# Reworking a minibinder against an IS200-like transposase domain

The target is a transposase IS200-like domain-containing protein from Bacteroidota: MQLTQYYAQFFTATILEWKPLLKEDKYKDIIIESLRFLVKEKRVVVYAFVIMSNHIHLLWQIQAGHTKENVQRDFLKFTGQMIKYDLQKNNTALLDSFLVKAKDRQYQFWERNALSIDLFTEAVLMQKIKYIHQNPVKAGLCNLAETYKYSSAKFYETGKDDFGFTEHVQG

The starting design is a 68-residue minibinder: MDEEDFELVEFDGDVYLIKGSKVYLISSDSILSIIVSDKTYSFSELFEIFISKGFDDLEELFEFLINQ

Folding the sequences together gives this model.
Amino acid sequence: MQLTQYYAQFFTATILEWKPLLKEDKYKDIIIESLRFLVKEKRVVVYAFVIMSNHIHLLWQIQAGHTKENVQRDFLKFTGQMIKYDLQKNNTALLDSFLVKAKDRQYQFWERNALSIDLFTEAVLMQKIKYIHQNPVKAGLCNLAETYKYSSAKFYETGKDDFGFTEHVQG
Amino acid sequence: MDEEDFELVEFDGDVYLIKGSKVYLISSDSILSIIVSDKTYSFSELFEIFISKGFDDLEELFEFLINQ
């Protein structure tokens, strides 16, 4: 395999047992900063995203020189560790609910079954972007998708990306 | 127990990295900036080091930073 260029991928990761761990904005900010780093380092291009209280959806494209396996592993592992750090300091009761190996003091924040699907056509890609942006509306968190803070919907509606890393799928 | 591993422990609102009798304060102004041995590390710096060294947890990362 010479230069590997992945298709854009629809990626879903879920908090263990669907717990609303990401309800607090500071934990959503860990995800935002992790995405910003990955984009700045040219490991991914992010086309769309939403961060819900108990799961995330990303539409992203792994860049040449990096593998899907490594990027997804590093993202999930590091975000989990930074969340652990804050919970140890600020909410040990909640931290204990994520304990999966008490003998070794091992915690797990993400379900192991993260979903990653290749998107082969622009039509499917646009369908997934709409799905991503409608998540907060369907959850009853807002009436208009572009008003949800932790989503790319505002960028697609207005051209303004408050987070500074999103790339429009149509350029 | 075989070897003494570093542990992150909370006490009185502060987080410490502990191994045996060695105790190091880990502090932060926010979750996005962490102070280790009086040096401040940004989120990006921590993530870059974590990936480049192939660490599995923050205990390994903070141990590395203490020995810088």
């Amino acid at each position: 395999m010479q230069l590997t260029q992945y298709y854009a991928q629809f990626f879903t990761a879920t908090i263990l047992e669907w717990k609303p761990l990401l309800k607090e904005d500071k934990y959503k900010d860990i995800i935002i900063e992790s995405l910003r780093f990955l984009v700045k380092e040219k490991r991914v291009v992010v086309y769309a995203f939403v961060i819900m209280s108990n799961h995330i959806h990303l539409l992203w494209q792994i860049q040449a020189g990096h593998t899907k396996e490594n990027v997804q592993r590093d993202f999930l592992k590091f975000t989990g560790q930074m969340i652990k750090y804050d919970l140890q300091k600020n909410n040990t009761a909640l931290l204990d609910s994520f304990l999966v190996k008490a003998k070794d003091r091992q915690y797990q924040f993400w379900e192991r079954n993260a979903l990653s699907i290749d998107l082969f056509t622009e039509a499917v890609l646009m369908q997934k972007i709409k799905y991503i942006h409608q998540n907060p509306v369907k959850a009853g968190l807002c009436n208009l998708a572009e008003t949800y803070k932790y989503s790319s919907a505002k960028f697609y509606e207005t051209g303004k990306d408050d987070f500074g890393f999103t790339e429009h799928v149509q350029g | 127990m075989d070897e003494e591993d570093f542990e992150l422990v909370e006490f009185d609102g502060d987080v410490y990295l502990i191994k045996g009798s060695k105790v190091y304060l880990i502090s932060s102004d926010s979750i996005l900036s962490i102070i280790v041995s009086d040096k401040t590390y940004s989120f990006s710096e921590l993530f870059e080091i974590f990936i480049s060294k192939g660490f599995d947890d923050l205990e390994e990362l903070f141990e590395f930073l203490i020995n810088q």

The site is mostly helical. One stretch of the target supplies Ile30, Glu33, Ser34, Phe37, Leu38 and Glu41, with Arg43 in a loop just beyond. Another runs from Asp74 through Lys77, Phe78, Gln81, Met82, Lys84, Tyr85 and Gln88 to Lys89. The binder lays its first helix across both, while its strands and second helix gather around target Tyr85.

All structures and binding changes here are computed by a model, not measured. Each mutant is compared with the reference, the best design so far.

## Ile26Ser and Ile51Leu

Binder Ile26, on the third strand, rests against target Tyr85, while Ile51 in the first helix touches target Phe37, Arg43 and Asp74. How does predicted binding shift, if at all, with Ile26Ser and Ile51Leu?

It shifts downward. Ser26 hydrogen-bonds to Tyr85, but binder Ser28 loses its hydrogen bonds to Tyr85 and Lys89, and Leu51 no longer reaches Arg43. The new bond may be poor compensation for hydrophobic packing, though either substitution could be responsible.

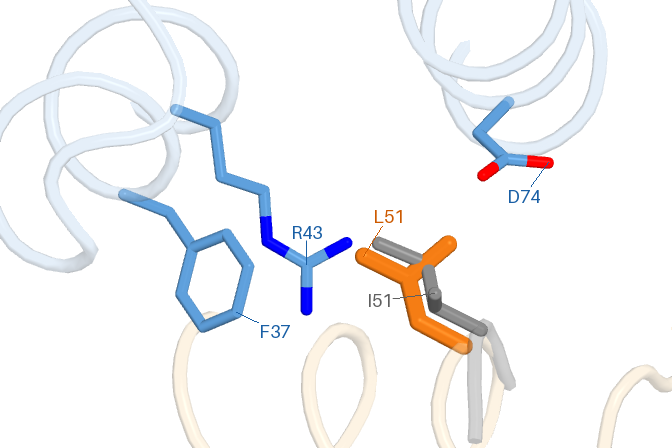
Ile51Leu beside target Phe37, Arg43 and Asp74, with the old side chain gray, the new one orange and target residues blue. Here and below, any dashes link polar atoms that lie close in one sampled model; only those that persist from model to model count as bonds in the text.

## Leu32Asn and Phe47Met

The binder's loop residue Leu32 touches target Glu33. Its Phe47, in the first helix, lies against target Ser34, Phe37, Leu38, Asp74 and Phe78. Do Leu32Asn and Phe47Met tighten or loosen the modelled complex?

They tighten it, and this mutant becomes the reference. Met47 keeps the old contacts except Asp74, while Asn32 only grazes Glu33. Flexible methionine may fit this largely hydrophobic patch more comfortably, or asparagine may suit the loop better. The credit cannot be divided.

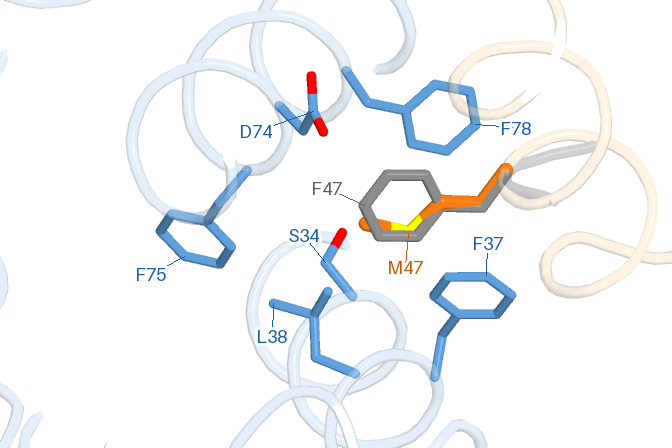
Phe47Met among target Ser34, Phe37, Leu38, Asp74, Phe75 and Phe78.

## Met47Trp

Binder Met47 now sits among target Ser34, Phe37, Leu38 and Phe78. Does Met47Trp improve predicted affinity?

No, predicted affinity drops sharply. Tryptophan keeps those neighbors and adds Asp74 and Phe75, but touching more does not mean fitting better. Its rigid double ring is probably too bulky here.

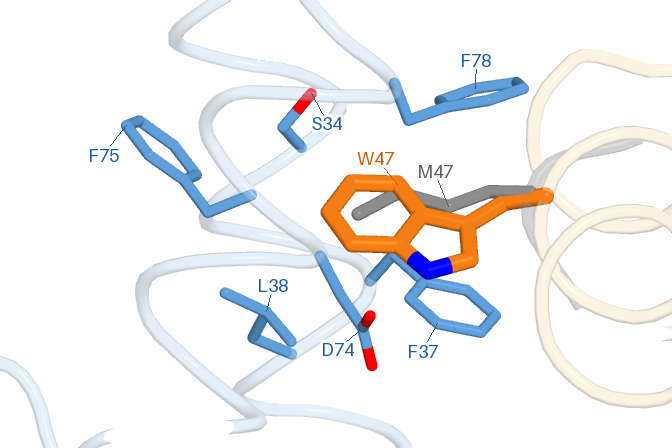
Met47Trp with target Ser34, Phe37, Leu38, Asp74, Phe75 and Phe78.

## Phe62Met

Phe62, in the binder's second helix, leans on target Tyr85. What is Phe62Met likely to do to binding?

Likely diminish it, and by a lot. Met62 finds no lasting contact with the target, and binder Ser28 loses hydrogen bonds to Tyr85 and Lys89. The phenyl ring may both cradle the tyrosine and keep nearby binder residues aligned.

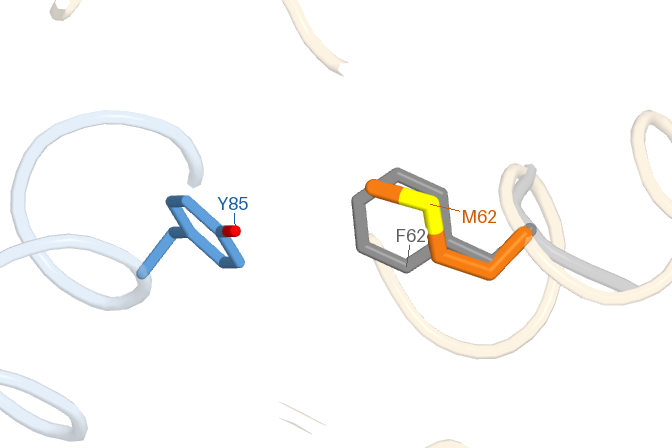
Phe62Met next to target Tyr85.

## Val15Met

Val15, on the binder's second strand, touches target Tyr85 and Lys89. Does Val15Met strengthen predicted binding?

Yes, predicted binding strengthens, and Met15 joins Asn32 and Met47 in the reference. Methionine keeps both contacts and also reaches Gln88. Its length probably lets it cover surface that valine cannot, since even glutamine and lysine offer nonpolar carbons to pack against.

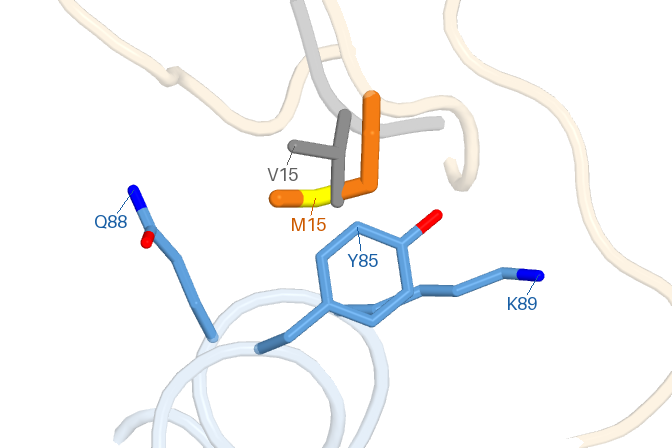
Val15Met against target Tyr85, Gln88 and Lys89.

## Met47Tyr and Glu48Lys

Binder Met47 occupies the patch formed by target Ser34, Phe37, Leu38 and Phe78. Its neighbor Glu48 touches Phe37 and lies near the like-charged target Glu41. Would a mutant with Met47Tyr and Glu48Lys be expected to outcompete the reference?

Plausibly not; they look evenly matched, so the reference stays. Tyr47 gives up Leu38, while Lys48 forms a salt bridge with Glu41. The effects could cancel or both be small, but position 47 seems able to hold a single aromatic ring.

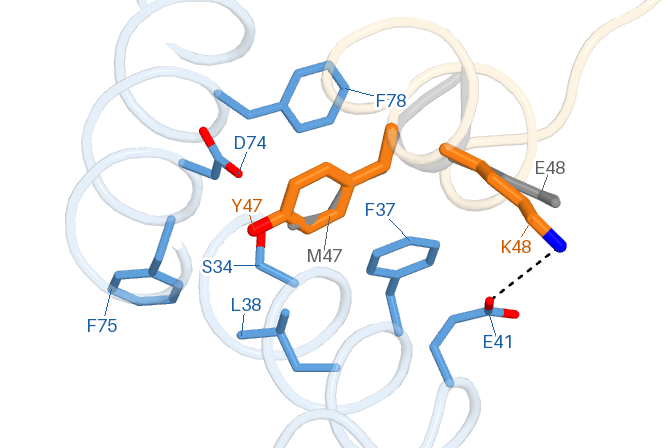
Met47Tyr and Glu48Lys near target Ser34, Phe37, Leu38, Glu41 and Phe78.

## Phe55Ile

Phe55, in the loop between the binder's helices, only brushes target Lys77. Which way does Phe55Ile shift predicted binding, if at all?

It shifts downward. Isoleucine is just as marginal a partner for Lys77, so direct contacts don't explain the loss. Binder Leu58 slips off target Met82 and Ile31 off Asp29 and Glu33, while Leu46 picks up Phe78. Perhaps the ring supports the binder's own shape.

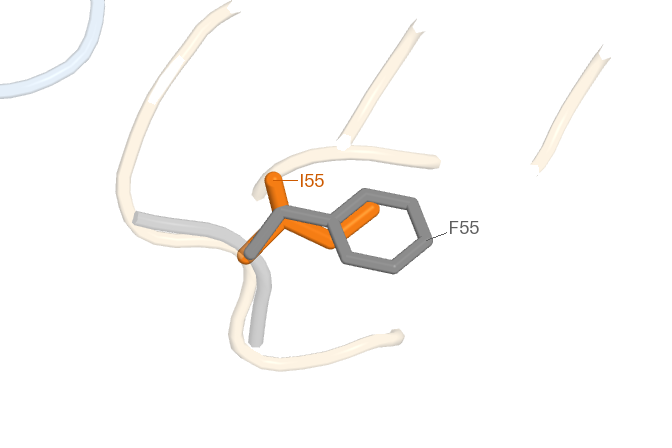
Phe55Ile, with no target residue close enough to draw.

## Ile51Thr

In the current reference, binder Ile51 contacts target Asp74. Does Ile51Thr tighten or loosen the modelled complex?

Neither; it is essentially unchanged. Threonine keeps the Asp74 contact and hydrogen-bonds to target Arg43. Branched like isoleucine but polar, it plausibly suits these charged neighbors, although its new bond brings no clear gain.

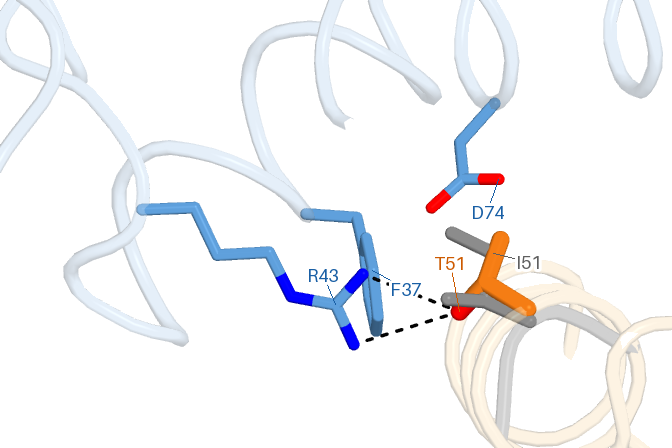
Ile51Thr near target Phe37, Arg43 and Asp74.

## Glu48Lys

Binder Glu48 lies on target Phe37, close to the negative charge of Glu41. Does Glu48Lys on its own improve predicted affinity?

No, predicted affinity is steady. Lysine retains Phe37 and turns the like-charge pairing into a salt bridge with Glu41. Water may compete well for these charges, leaving little net benefit. The result also suggests that Met47Tyr was roughly neutral in the earlier pair.

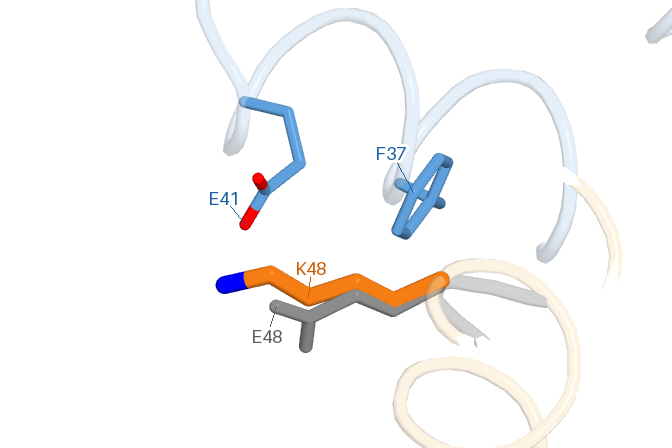
Glu48Lys beside target Phe37 and Glu41.

## Glu3Tyr

Glu3, near the binder's N-terminus, has no persistent contact with the target. What is Glu3Tyr likely to do to binding?

Likely nothing. Tyrosine does not engage the target either, so its ring presumably has nothing to contribute from here.

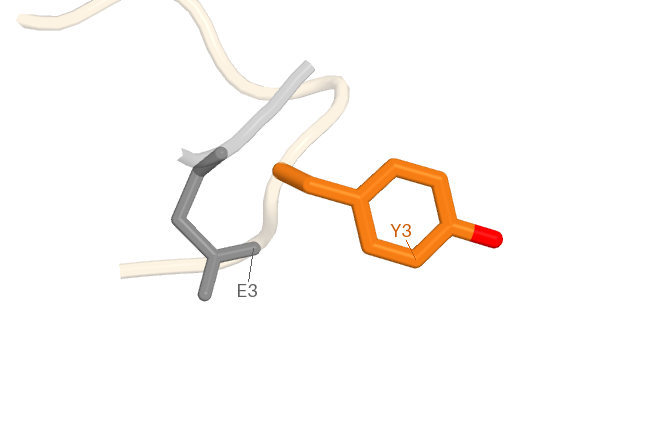
Glu3Tyr, with no target residue near enough to show.

## Leu58Phe

Leu58, in the binder's second helix, nestles against target Gln81, Met82 and Tyr85, and makes a backbone hydrogen bond to Gln81. Does Leu58Phe strengthen predicted binding?

No, it stays about the same. Phenylalanine preserves all of this and also reaches Phe78. There seems to be room for the ring, but leucine may already bury the surface that matters.

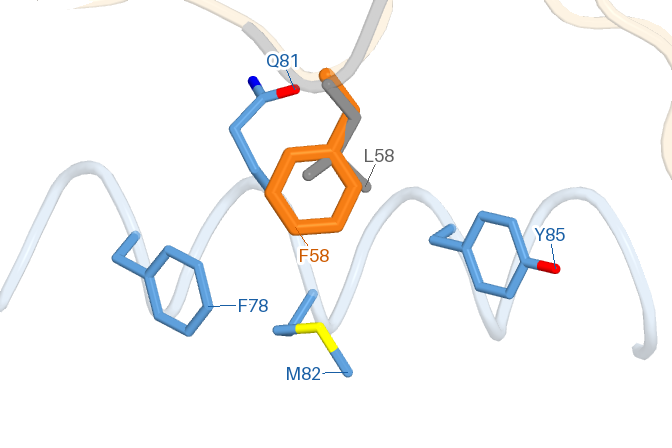
Leu58Phe among target Phe78, Gln81, Met82 and Tyr85.

## Met15Val and Ile31Val

Binder Met15 covers target Tyr85, Gln88 and Lys89, while the loop residue Ile31 touches target Asp29, Ile30 and Glu33. Would a mutant with Met15Val and Ile31Val be expected to outcompete the reference?

No, plausibly it would lose. Val15 falls short of Gln88, and Val31 keeps Ile30 but trades Asp29 and Glu33 for Met82. Undoing the earlier gain at position 15 could be explanation enough, so the effect of Val31 is uncertain.

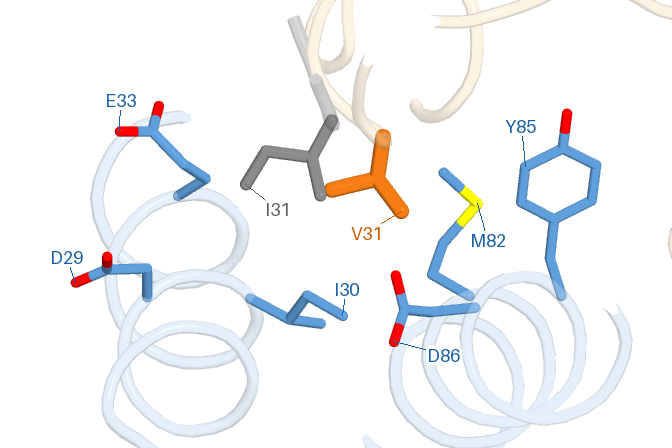
Ile31Val with target Asp29, Ile30, Glu33, Met82, Tyr85 and Asp86.

## Glu48Lys and Ile51Thr

Along the binder's first helix, Glu48 sits by target Phe37 and Glu41, and Ile51 by Asp74. Does predicted binding shift when Glu48Lys and Ile51Thr are combined?

It doesn't shift appreciably. The salt bridge to Glu41 and the hydrogen bond to Arg43 both form, while binder Ile31 loses Asp29 and Glu33. Together as apart, these polar interactions appear to add little.

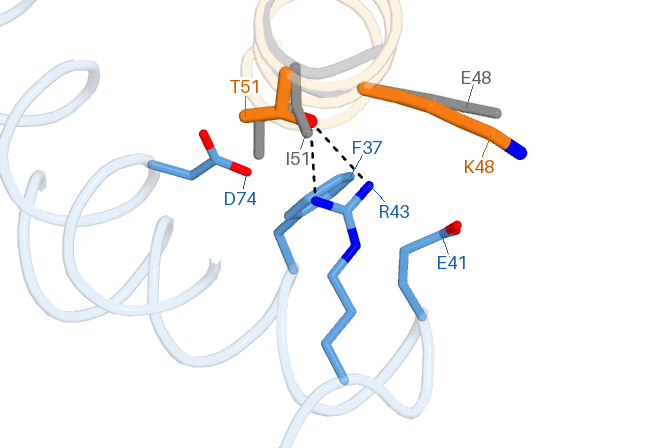
Glu48Lys and Ile51Thr facing target Phe37, Glu41, Arg43 and Asp74.

## Ser28Asp

Ser28, on the binder's third strand, touches target Tyr85 and hydrogen-bonds to both it and Lys89. Does Ser28Asp tighten or loosen the modelled complex?

Neither; it is about the same. Aspartate maintains its hold on Tyr85 and meets Lys89 through a salt bridge instead. One polar arrangement probably stands in for the other.

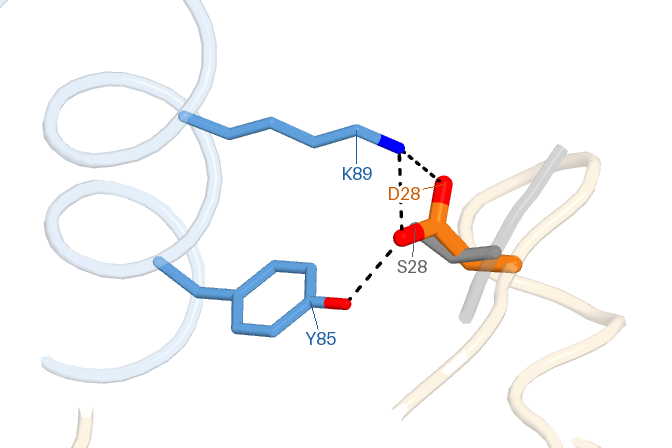
Ser28Asp with target Tyr85 and Lys89.

## Ile26Phe

Binder Ile26 presses on the target's Tyr85. Does Ile26Phe improve predicted affinity?

No, predicted affinity drops steeply. Despite its size, phenylalanine hardly meets Tyr85, and binder Ser28 loses that tyrosine along with a hydrogen bond to Lys89. Ser28 also suffered in the mutant carrying Ser26, suggesting that isoleucine's particular shape keeps this strand seated.

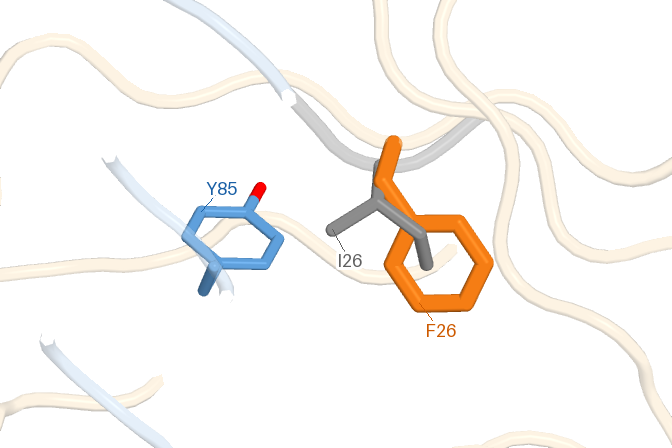
Ile26Phe beside target Tyr85.

## Asp56Glu

Asp56, in the loop between the binder's helices, forms a salt bridge with target Lys77. What is Asp56Glu likely to do to binding?

Likely nothing. Glutamate makes the same bridge, and the flexible lysine can presumably accommodate the extra length.

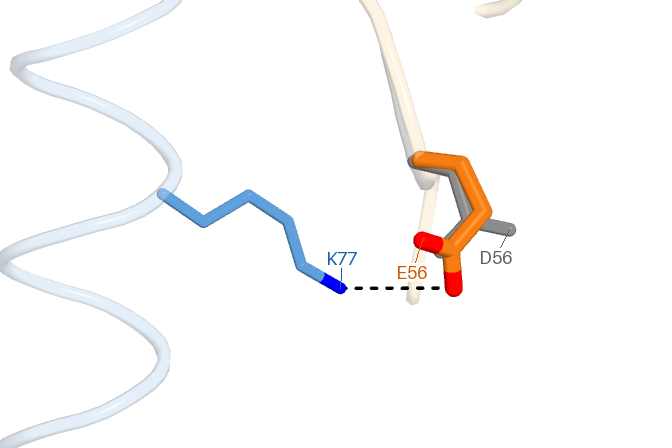
Asp56Glu with target Lys77.

## Phe62Leu

Binder Phe62 sets its ring against target Tyr85. Does Phe62Leu strengthen predicted binding?

No, predicted binding gets weaker. Leucine, like methionine, fails to stay in contact with the target. Binder Ser28 again lets go of Tyr85, and new contacts from binder Ile31 to target Lys26, Tyr27 and Asp86 don't compensate. Hydrophobicity alone seems insufficient at position 62.

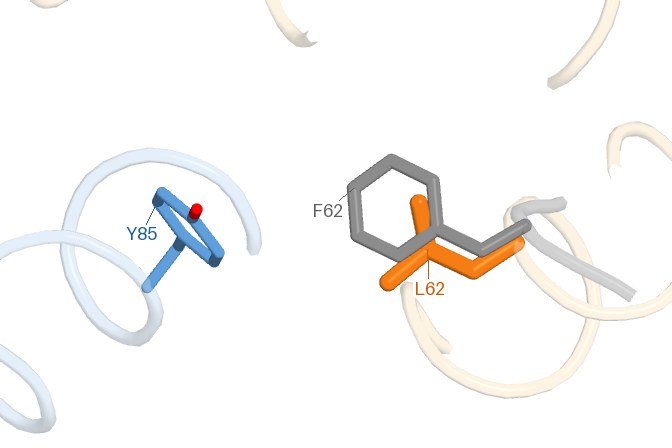
Phe62Leu near target Tyr85.

## Ile34Val and Phe50Ala

Ile34, on the binder's fourth strand, only skims target Met82 and Tyr85. Phe50, in the first helix, lies against target Lys77, Phe78 and Gln81. Would a mutant with Ile34Val and Phe50Ala be expected to outcompete the reference?

No, plausibly it would lose badly. The model cannot place this binder reliably, so there are no new contacts to interpret. Removing the Phe50 ring is the more drastic change and the likelier cause, but Ile34Val may contribute, perhaps through the binder's own packing.

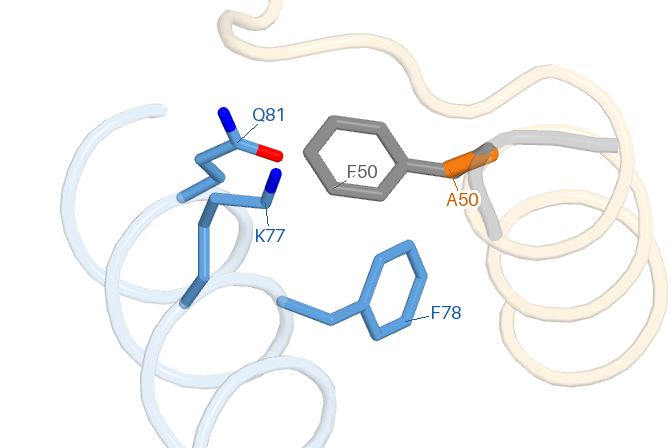
Phe50Ala with target Lys77, Phe78 and Gln81.

## The final design

The best design overall carries Val15Met, Leu32Asn and Phe47Met: MDEEDFELVEFDGDMYLIKGSKVYLISSDSINSIIVSDKTYSFSELMEIFISKGFDDLEELFEFLINQ

It is predicted to bind far better than the starting design, and the model is confident about its interface.

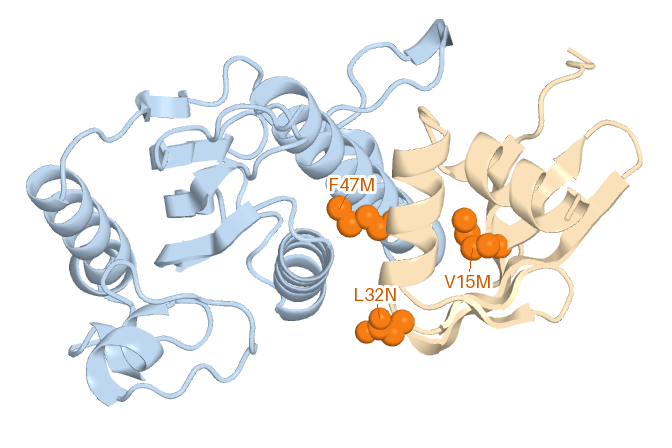
The final complex, with the target pale blue, the binder pale orange and the side chains that differ from the start as orange spheres.

## What this target wants

The predictions favor a close fit around target Tyr85. That means branched isoleucine at binder position 26, a phenyl ring at 62, and methionine at 15, long enough to reach Gln88. Position 28 takes serine or aspartate to engage Tyr85 and Lys89, and 58 accepts leucine or phenylalanine.

Around target Phe37 and Phe78, they favor a moderately sized side chain at binder position 47: methionine, which arrived together with Asn32, or apparently tyrosine. Phe50 looks worth keeping, as does Phe55 despite its minimal contact. Binder Phe43 also spans this region, but its importance is untested.

The polar contacts are more forgiving. Either acidic residue at binder position 56 pairs with target Lys77, while new bonds from 48 and 51 to Glu41 and Arg43 bring no predicted gain. The changes the predictions argue against are tryptophan at 47, phenylalanine at 26, isoleucine at 55, methionine or leucine at 62 and, less certainly, serine at 26 or alanine at 50.